# Changing a nanobody against a HEPN domain protein

The target is a HEPN domain-containing protein from Coriobacteriia, and the sequence here may be one domain of it. The site is mostly helical surface, flanked by loops.

Target sequence: MAKEYRGLLYAASVDVDTIDALASLGIAKYAESIGYHAQQAAEKLVKAVFEENGEAFPFTHNIASLLNRAQELNLLDFSEECLEQAAYLSSLISLTRYADAPDFQEGEALDAIRAFAVIARMVDANGYESILPTWVEHESYNLG

Starting nanobody (VHH) sequence: EVQLVESGGGLVQAGGSLRLSCVASGITISGNILAWYRQPPGNERDWVATIVLKVTRYADSVKGRFTVSRDNAKNTLYLQMNSLEPEDTATYYCWDYDSRIWGQGTLVTVSS

The predicted pose of the binder on its target:
Amino acid sequence: MAKEYRGLLYAASVDVDTIDALASLGIAKYAESIGYHAQQAAEKLVKAVFEENGEAFPFTHNIASLLNRAQELNLLDFSEECLEQAAYLSSLISLTRYADAPDFQEGEALDAIRAFAVIARMVDANGYESILPTWVEHESYNLG
Amino acid sequence: EVQLVESGGGLVQAGGSLRLSCVASGITISGNILAWYRQPPGNERDWVATIVLKVTRYADSVKGRFTVSRDNAKNTLYLQMNSLEPEDTATYYCWDYDSRIWGQGTLVTVSS
Repeated sequence: MAKEYRGLLYAASVDVDTIDALASLGIAKYAESIGYHAQQAAEKLVKAVFEENGEAFPFTHNIASLLNRAQELNLLDFSEECLEQAAYLSSLISLTRYADAPDFQEGEALDAIRAFAVIARMVDANGYESILPTWVEHESYNLG
Repeated sequence: EVQLVESGGGLVQAGGSLRLSCVASGITISGNILAWYRQPPGNERDWVATIVLKVTRYADSVKGRFTVSRDNAKNTLYLQMNSLEPEDTATYYCWDYDSRIWGQGTLVTVSS
């Protein structure tokens, strides 16, 4: 039976499913789209924490800013590493609109997926429902 | 009113250096997603660099030659451009992703 998500958590789950589908077709070929969806998934996942608590969230794509606001509201606690990964994902907002994209390749897409996983694990560790992409599980099998 | 004002452009010989500044007013930029873009003559606007907190990203064409930085006390974004090439000739713009404001641009011309 598939999990049923609602609200922004559902929207994040669609981005995660999209990452999984694109990765199965070719990470290098779809690297920009994977990066975009990793940013979108993380943004929506963090906003869903606000939604769960009945709190308004800032209208921003800046995930690092959302995390800092959530910490001010005592919704989330997180490491400096997690904040740096959020900043990395936030930096990817340019990929689909103004992209000088030839330099965003498989390695950068993998970094984006890993950054999303760091945020998703942090959300889970704080006691909220969270989503991990299937690609992260495949990556762990490939560590030789 | 939110404004971004670029400066520091000019004519420079290949191999030279310039430092661009983007002074923000009407917003505090210290945590924002900030970027430099450039528009070569007759071409589309291309991404150059982004900064969020301590994280920086660069287009491959400028990596190792350009450095984006921010002075929060001066509410100013910088682009240090070294080892300039004629292909770097463009109007350079700063961009704030939250306010969705462009600056007016500053022209950099690199001569051979």

All structures and outcomes below come from computational prediction, not measurement, and real binding may differ. Numbering is sequential along each chain and follows no antibody scheme. Every change is in the binder, and each mutant is built from and compared with the best design so far.

## Asparagine 32 to glutamine, arginine 57 to tyrosine

Problem: Is the mutant with asparagine 32 to glutamine and arginine 57 to tyrosine worth pursuing?

Solution: No, it is predicted to bind far worse. In CDR2, Arg57 lies against target Tyr88, Ser91 and Leu92 and hydrogen bonds to the Ser91 backbone, whereas Asn32 in CDR1 only grazes target Asn62. The mutant cannot be placed reliably. Losing the arginine is the likelier cause, though the changes are not separated.

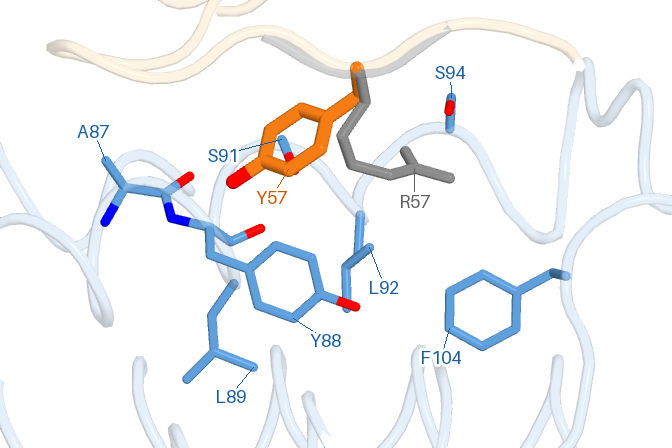
Arginine 57 to tyrosine, overlaid on the earlier pose, with the old side chain gray, the new orange, and target residues including Tyr88, Ser91 and Leu92 blue. In every panel, a dashed line is a polar contact in that particular model; the discussion ignores those that don't recur across predictions.

## Asparagine 32 to aspartate, serine 99 to asparagine

Problem: If we change asparagine 32 to aspartate and serine 99 to asparagine, does binding go down?

Solution: No, predicted binding goes up, and both changes are kept. Position 32 still just brushes target Asn62, and position 99 in CDR3 has no lasting contact either way. Elsewhere, binder Leu53 gains contact with target Ala87 and binder Asp98 packs against and hydrogen bonds to target Asn62, while binder Arg57 loses its backbone bond. The benefit may be indirect, and neither change can be credited alone.

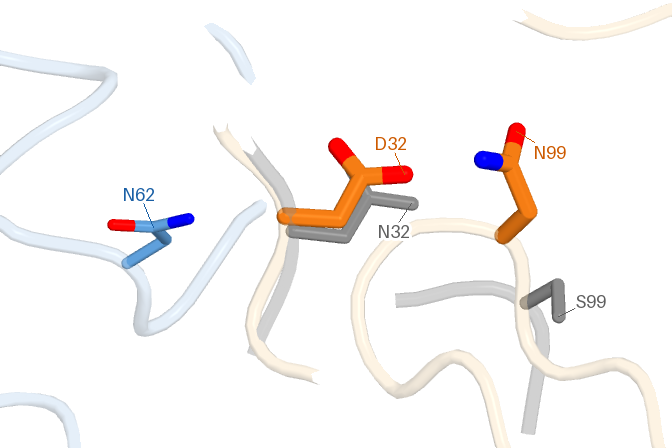
Asparagine 32 to aspartate and serine 99 to asparagine, with target Asn62.

## Threonine 50 to leucine

Problem: Does threonine 50 to leucine make the binder–target association less stable?

Solution: No, modelled stability is about the same, and threonine stays. Leucine at this CDR2 position keeps the contact with target Ser91 but cannot make threonine's hydrogen bond to target Ser94. Binder Arg57 also leaves target Leu92. Neither lost contact seems decisive here.

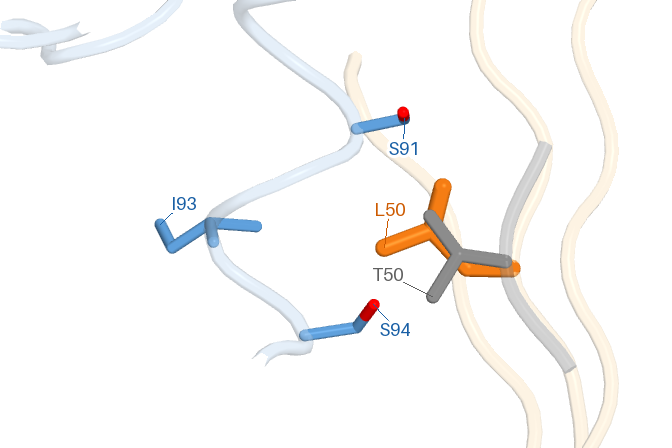
Threonine 50 to leucine, with target Ser91, Ile93 and Ser94.

## Valine 52 to leucine

Problem: Is the valine 52 to leucine mutant worth pursuing?

Solution: No, its expected binding is far worse. Val52 in CDR2 sits against target Ala87, Ser90 and Ser91. Leucine keeps Ala87 but trades both serines for target Asn62, and binder Thr50 loses its hydrogen bond to target Ser94. These small helical residues probably let the binder approach too closely for a longer side chain to fit.

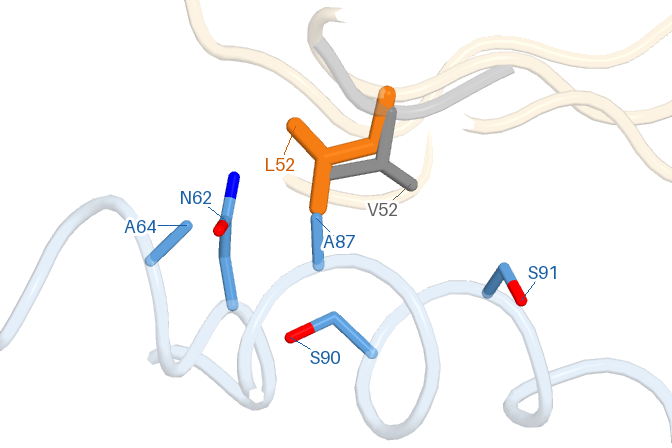
Valine 52 to leucine, with target Asn62, Ala87, Ser90 and Ser91.

## Arginine 57 to alanine

Problem: If we change arginine 57 to alanine, does binding go down?

Solution: Yes, predicted binding drops steeply. In the best design so far, Arg57 rests on target Ser91 and Leu92 and hydrogen bonds to Ser94. Alanine holds none of these contacts. This single change suggests that arginine's reach and polar tip matter, offering packing and hydrogen bonding from one side chain.

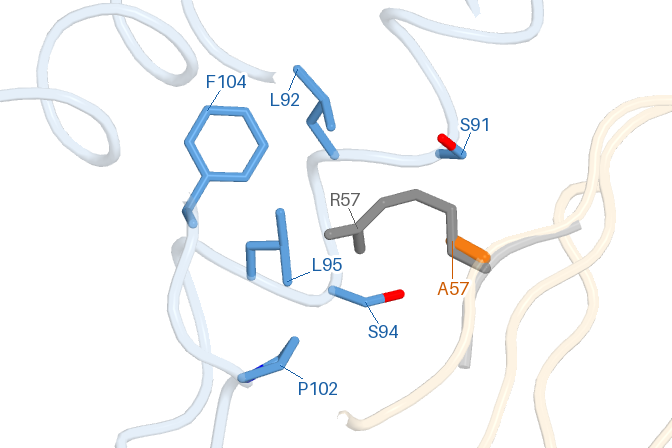
Arginine 57 to alanine, with target Ser91, Leu92 and Ser94.

## Leucine 53 to phenylalanine, arginine 57 to tyrosine

Problem: Do leucine 53 to phenylalanine and arginine 57 to tyrosine make the association less stable?

Solution: Yes, it is computed to be far less stable. Leu53 in CDR2 normally meets target Leu83 and Ala87, and binder Arg57 grips further along that helical stretch. No trustworthy arrangement emerges for the mutant. Both mutants with Tyr57 fare badly, which points to that change, although phenylalanine may contribute.

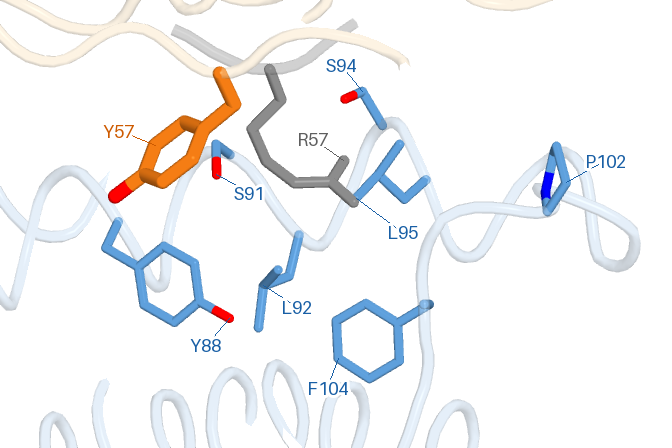
Arginine 57 to tyrosine, with target Tyr88, Ser91, Leu92 and Ser94.

## Tyrosine 97 to arginine, arginine 100 to methionine

Problem: Is the mutant with tyrosine 97 to arginine and arginine 100 to methionine worth pursuing?

Solution: Not for binding, which is predicted to be about unchanged, so neither CDR3 change is kept. The new arginine retains tyrosine's contact with target Ile93 and adds His61, but sits near the target's own Arg97. Methionine gives up a faint touch on target Phe59, and binder Trp47 leaves target Ser94. Removing one positive charge while adding another may simply cancel out.

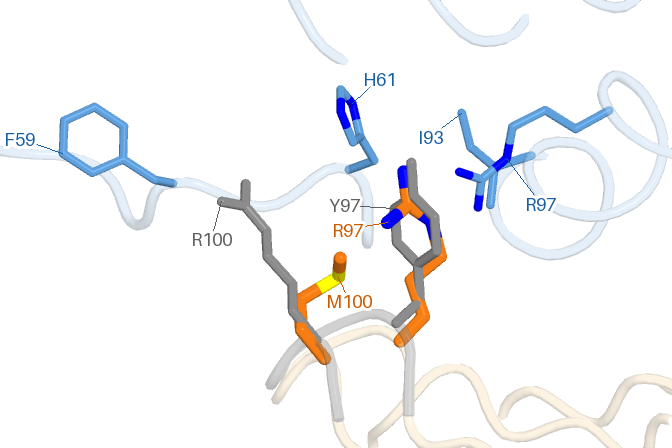
Tyrosine 97 to arginine and arginine 100 to methionine, with target Phe59, His61, Ile93 and Arg97.

## Arginine 100 to aspartate

Problem: If we change arginine 100 to aspartate, does binding go down?

Solution: No, it is expected to rise, and the change is carried forward. Arginine only skims target Phe59, and aspartate has no persistent contact in this structure. In the binder's framework, Tyr37 gains a hydrogen bond to the backbone of target Ser94 as Trp47 loses touch with that residue. Charge is a plausible explanation, since binder Arg100 lies near the positive target Arg97 in the starting design.

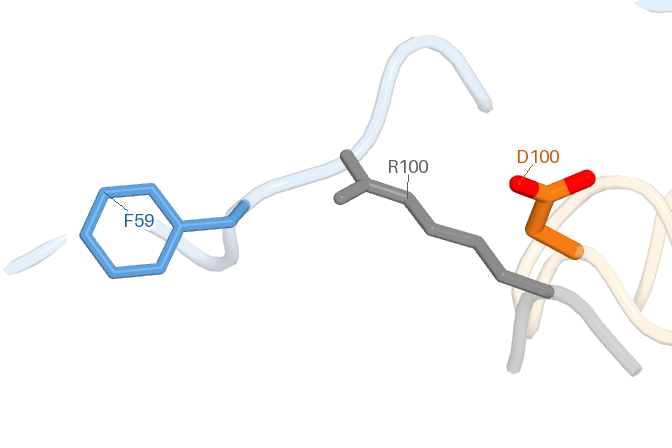
Arginine 100 to aspartate, with target Phe59.

## Tyrosine 97 to glycine

Problem: Does tyrosine 97 to glycine make the association less stable?

Solution: No, the modelled association becomes more stable, and glycine is kept. Tyrosine leans on target His61 and Ile93, while glycine makes no lasting contact, so these contacts do not explain the gain. Glycine's backbone freedom may help CDR3 settle: in the resulting design, binder Asp100 forms a salt bridge with target Arg97.

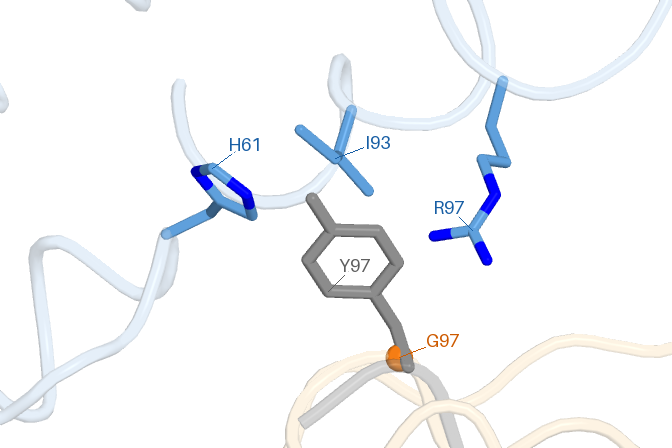
Tyrosine 97 to glycine, with target His61, Ile93 and Arg97.

## Isoleucine 33 to proline, leucine 53 to isoleucine

Problem: Is the mutant with isoleucine 33 to proline and leucine 53 to isoleucine worth pursuing?

Solution: No, computed binding is far worse. Proline in CDR1 still meets target Asn62, Ser90 and Ile93, while binder Ile53 keeps target Ala87 but loses Leu83. Binder Asp98 lets go of target Asn62 and binder Arg57 stops packing against target Ser91, although new hydrogen bonds form to target His61 and Ser94. Proline may distort the backbone, or isoleucine's earlier branching may shorten its reach; the pair leaves this open.

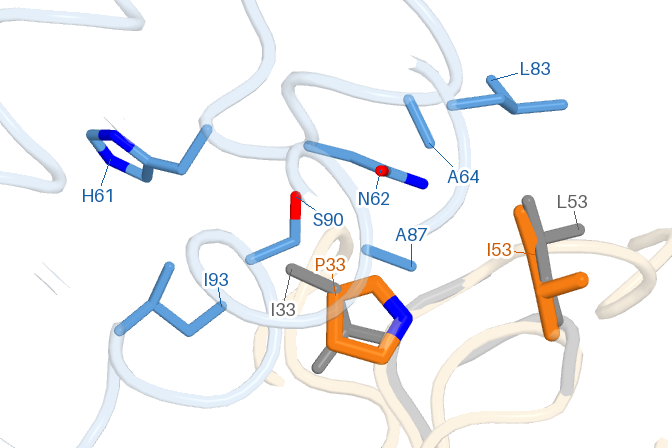
Isoleucine 33 to proline and leucine 53 to isoleucine, with target Asn62, Leu83, Ala87, Ser90 and Ile93.

## Threonine 50 to asparagine

Problem: If we change threonine 50 to asparagine, does binding go down?

Solution: Yes, it is predicted to drop. Asparagine hydrogen bonds to target Ser94 and the Ser91 backbone, but neither it nor binder Arg57 now packs against target Ser91. Binder Asp46 also comes near the like charge of target Asp100. Since leucine keeps the packing and is tolerated, close contact seems worth more here than added hydrogen bonds.

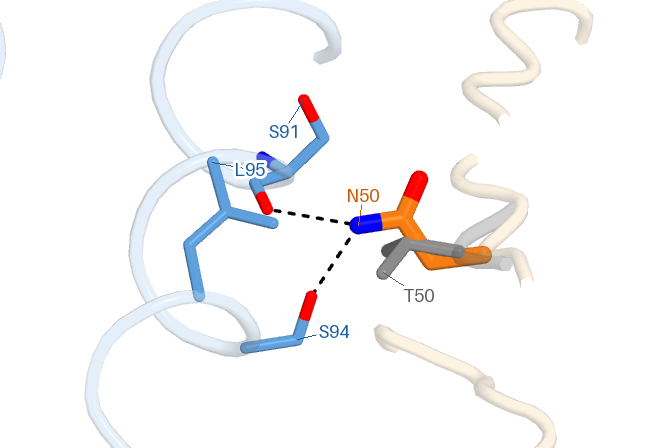
Threonine 50 to asparagine, with target Ser91, Ser94 and Leu95.

## Leucine 53 to alanine, aspartate 100 to glutamate

Problem: Do leucine 53 to alanine and aspartate 100 to glutamate make the association less stable?

Solution: Yes, its expected stability falls. Alanine loses target Leu83 and scarcely reaches Ala87. Glutamate keeps the negative charge but loses the salt bridge to target Arg97, perhaps because its extra carbon misplaces the carboxylate. Either loss could be responsible.

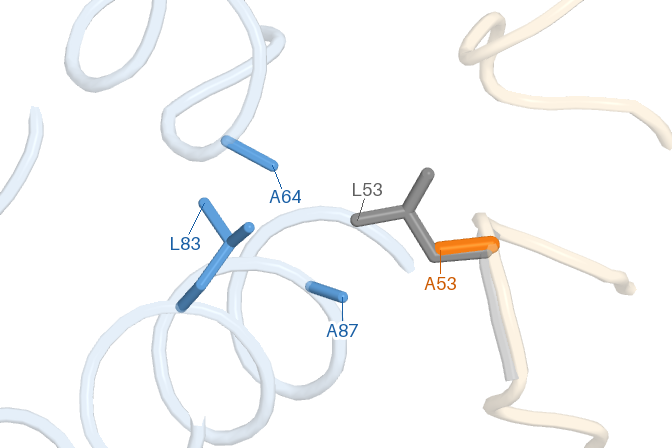
Leucine 53 to alanine, with target Ala64, Leu83 and Ala87.

## Isoleucine 33 to phenylalanine, tryptophan 95 to phenylalanine

Problem: Is the mutant with isoleucine 33 to phenylalanine and tryptophan 95 to phenylalanine worth pursuing?

Solution: No, it is modelled as binding far worse. Binder Phe33 keeps isoleucine's partners, but Phe95 in CDR3 loses tryptophan's hold on target Ile93 and Tyr98. New contacts elsewhere with target Ala64, Ser65 and Ser94 do not compensate. The smaller ring at 95 is a likely cause, though bulk at 33 may also hurt.

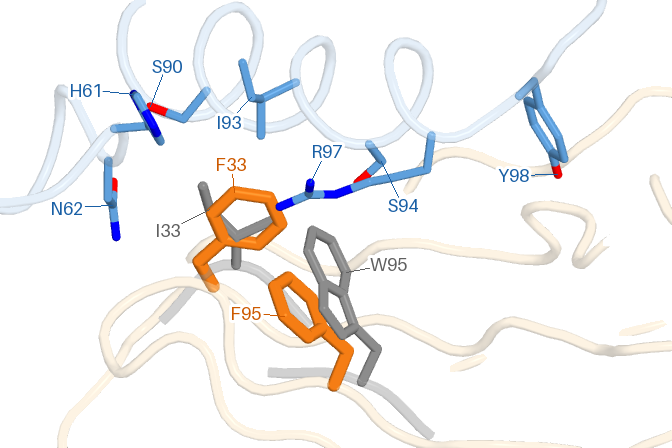
Isoleucine 33 and tryptophan 95 to phenylalanine, with target Asn62, Ser90, Ile93 and Tyr98.

## Aspartate 98 to serine

Problem: If we change aspartate 98 to serine, does binding go down?

Solution: Yes, computed binding drops. Asp98 in CDR3 presses against target Asn62 and hydrogen bonds to it, whereas serine hardly reaches it. A short hydroxyl side chain apparently cannot replace the carboxylate beside this loop.

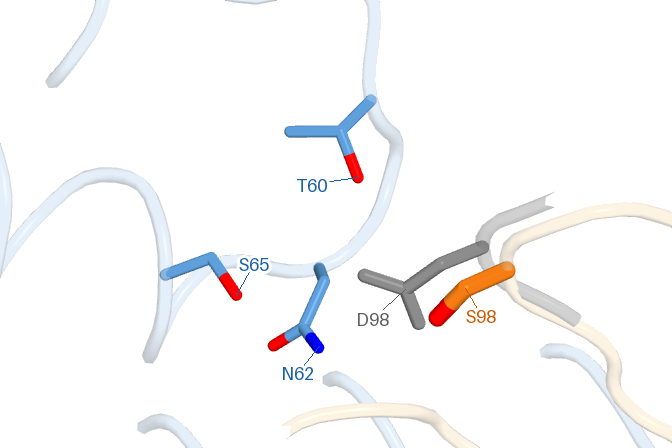
Aspartate 98 to serine, with target Thr60, Asn62 and Ser65.

## Aspartate 100 to arginine

Problem: Does aspartate 100 to arginine make the association less stable?

Solution: Yes, it is predicted to become less stable, so aspartate stays. Restoring the original arginine exchanges the salt bridge with target Arg97 for glancing contacts with target Phe59 and His61. This reversal supports the inference that a negative charge suits the position.

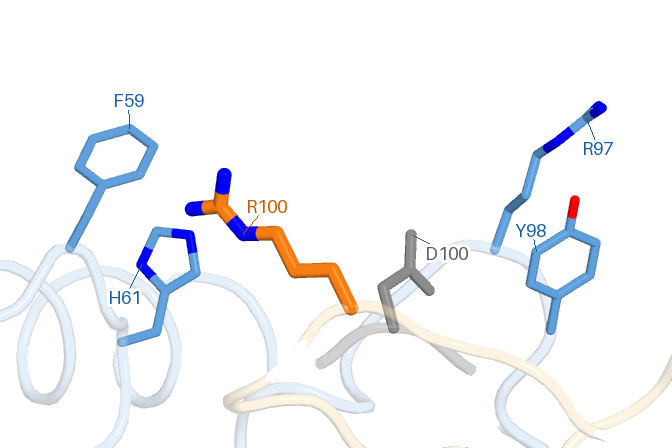
Aspartate 100 to arginine, with target Phe59, His61 and Arg97.

## What this target wants from a binder

The best design overall combines asparagine 32 to aspartate, tyrosine 97 to glycine, serine 99 to asparagine and arginine 100 to aspartate. It is predicted to bind far better than the start, through a confidently modelled interface.

Final sequence: EVQLVESGGGLVQAGGSLRLSCVASGITISGDILAWYRQPPGNERDWVATIVLKVTRYADSVKGRFTVSRDNAKNTLYLQMNSLEPEDTATYYCWDGDNDIWGQGTLVTVSS

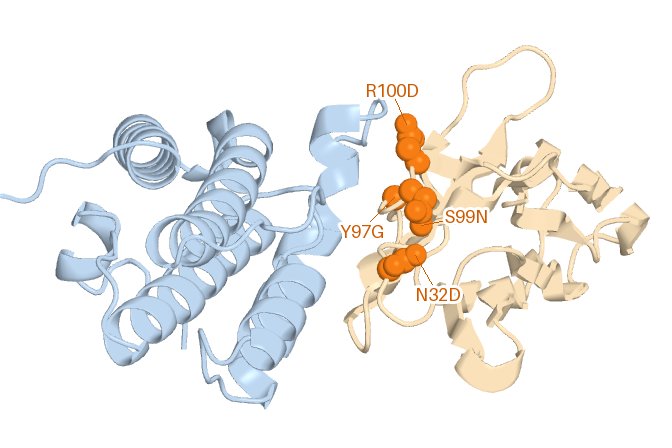
The final complex, with the target pale blue, the binder pale orange and the changed side chains as orange spheres.

Along the target's helical stretch from Leu83 to Ser94, the predictions favor the original CDR2: compact valine at 52, leucine at 53, long, polar arginine at 57, and a side chain at 50 that packs, such as threonine or leucine. They also favor keeping binder Ile33 and Trp95 against target Ile93, although the evidence for positions 33, 53 and 95 comes only from paired changes.

In CDR3, they favor glycine at 97, aspartate at 98 to engage target Asn62, and aspartate at 100 to pair with target Arg97. They argue against lengthening binder Val52, replacing Arg57, trading packing for hydrogen bonds at 50, shortening Asp98, or placing a positive charge at 100.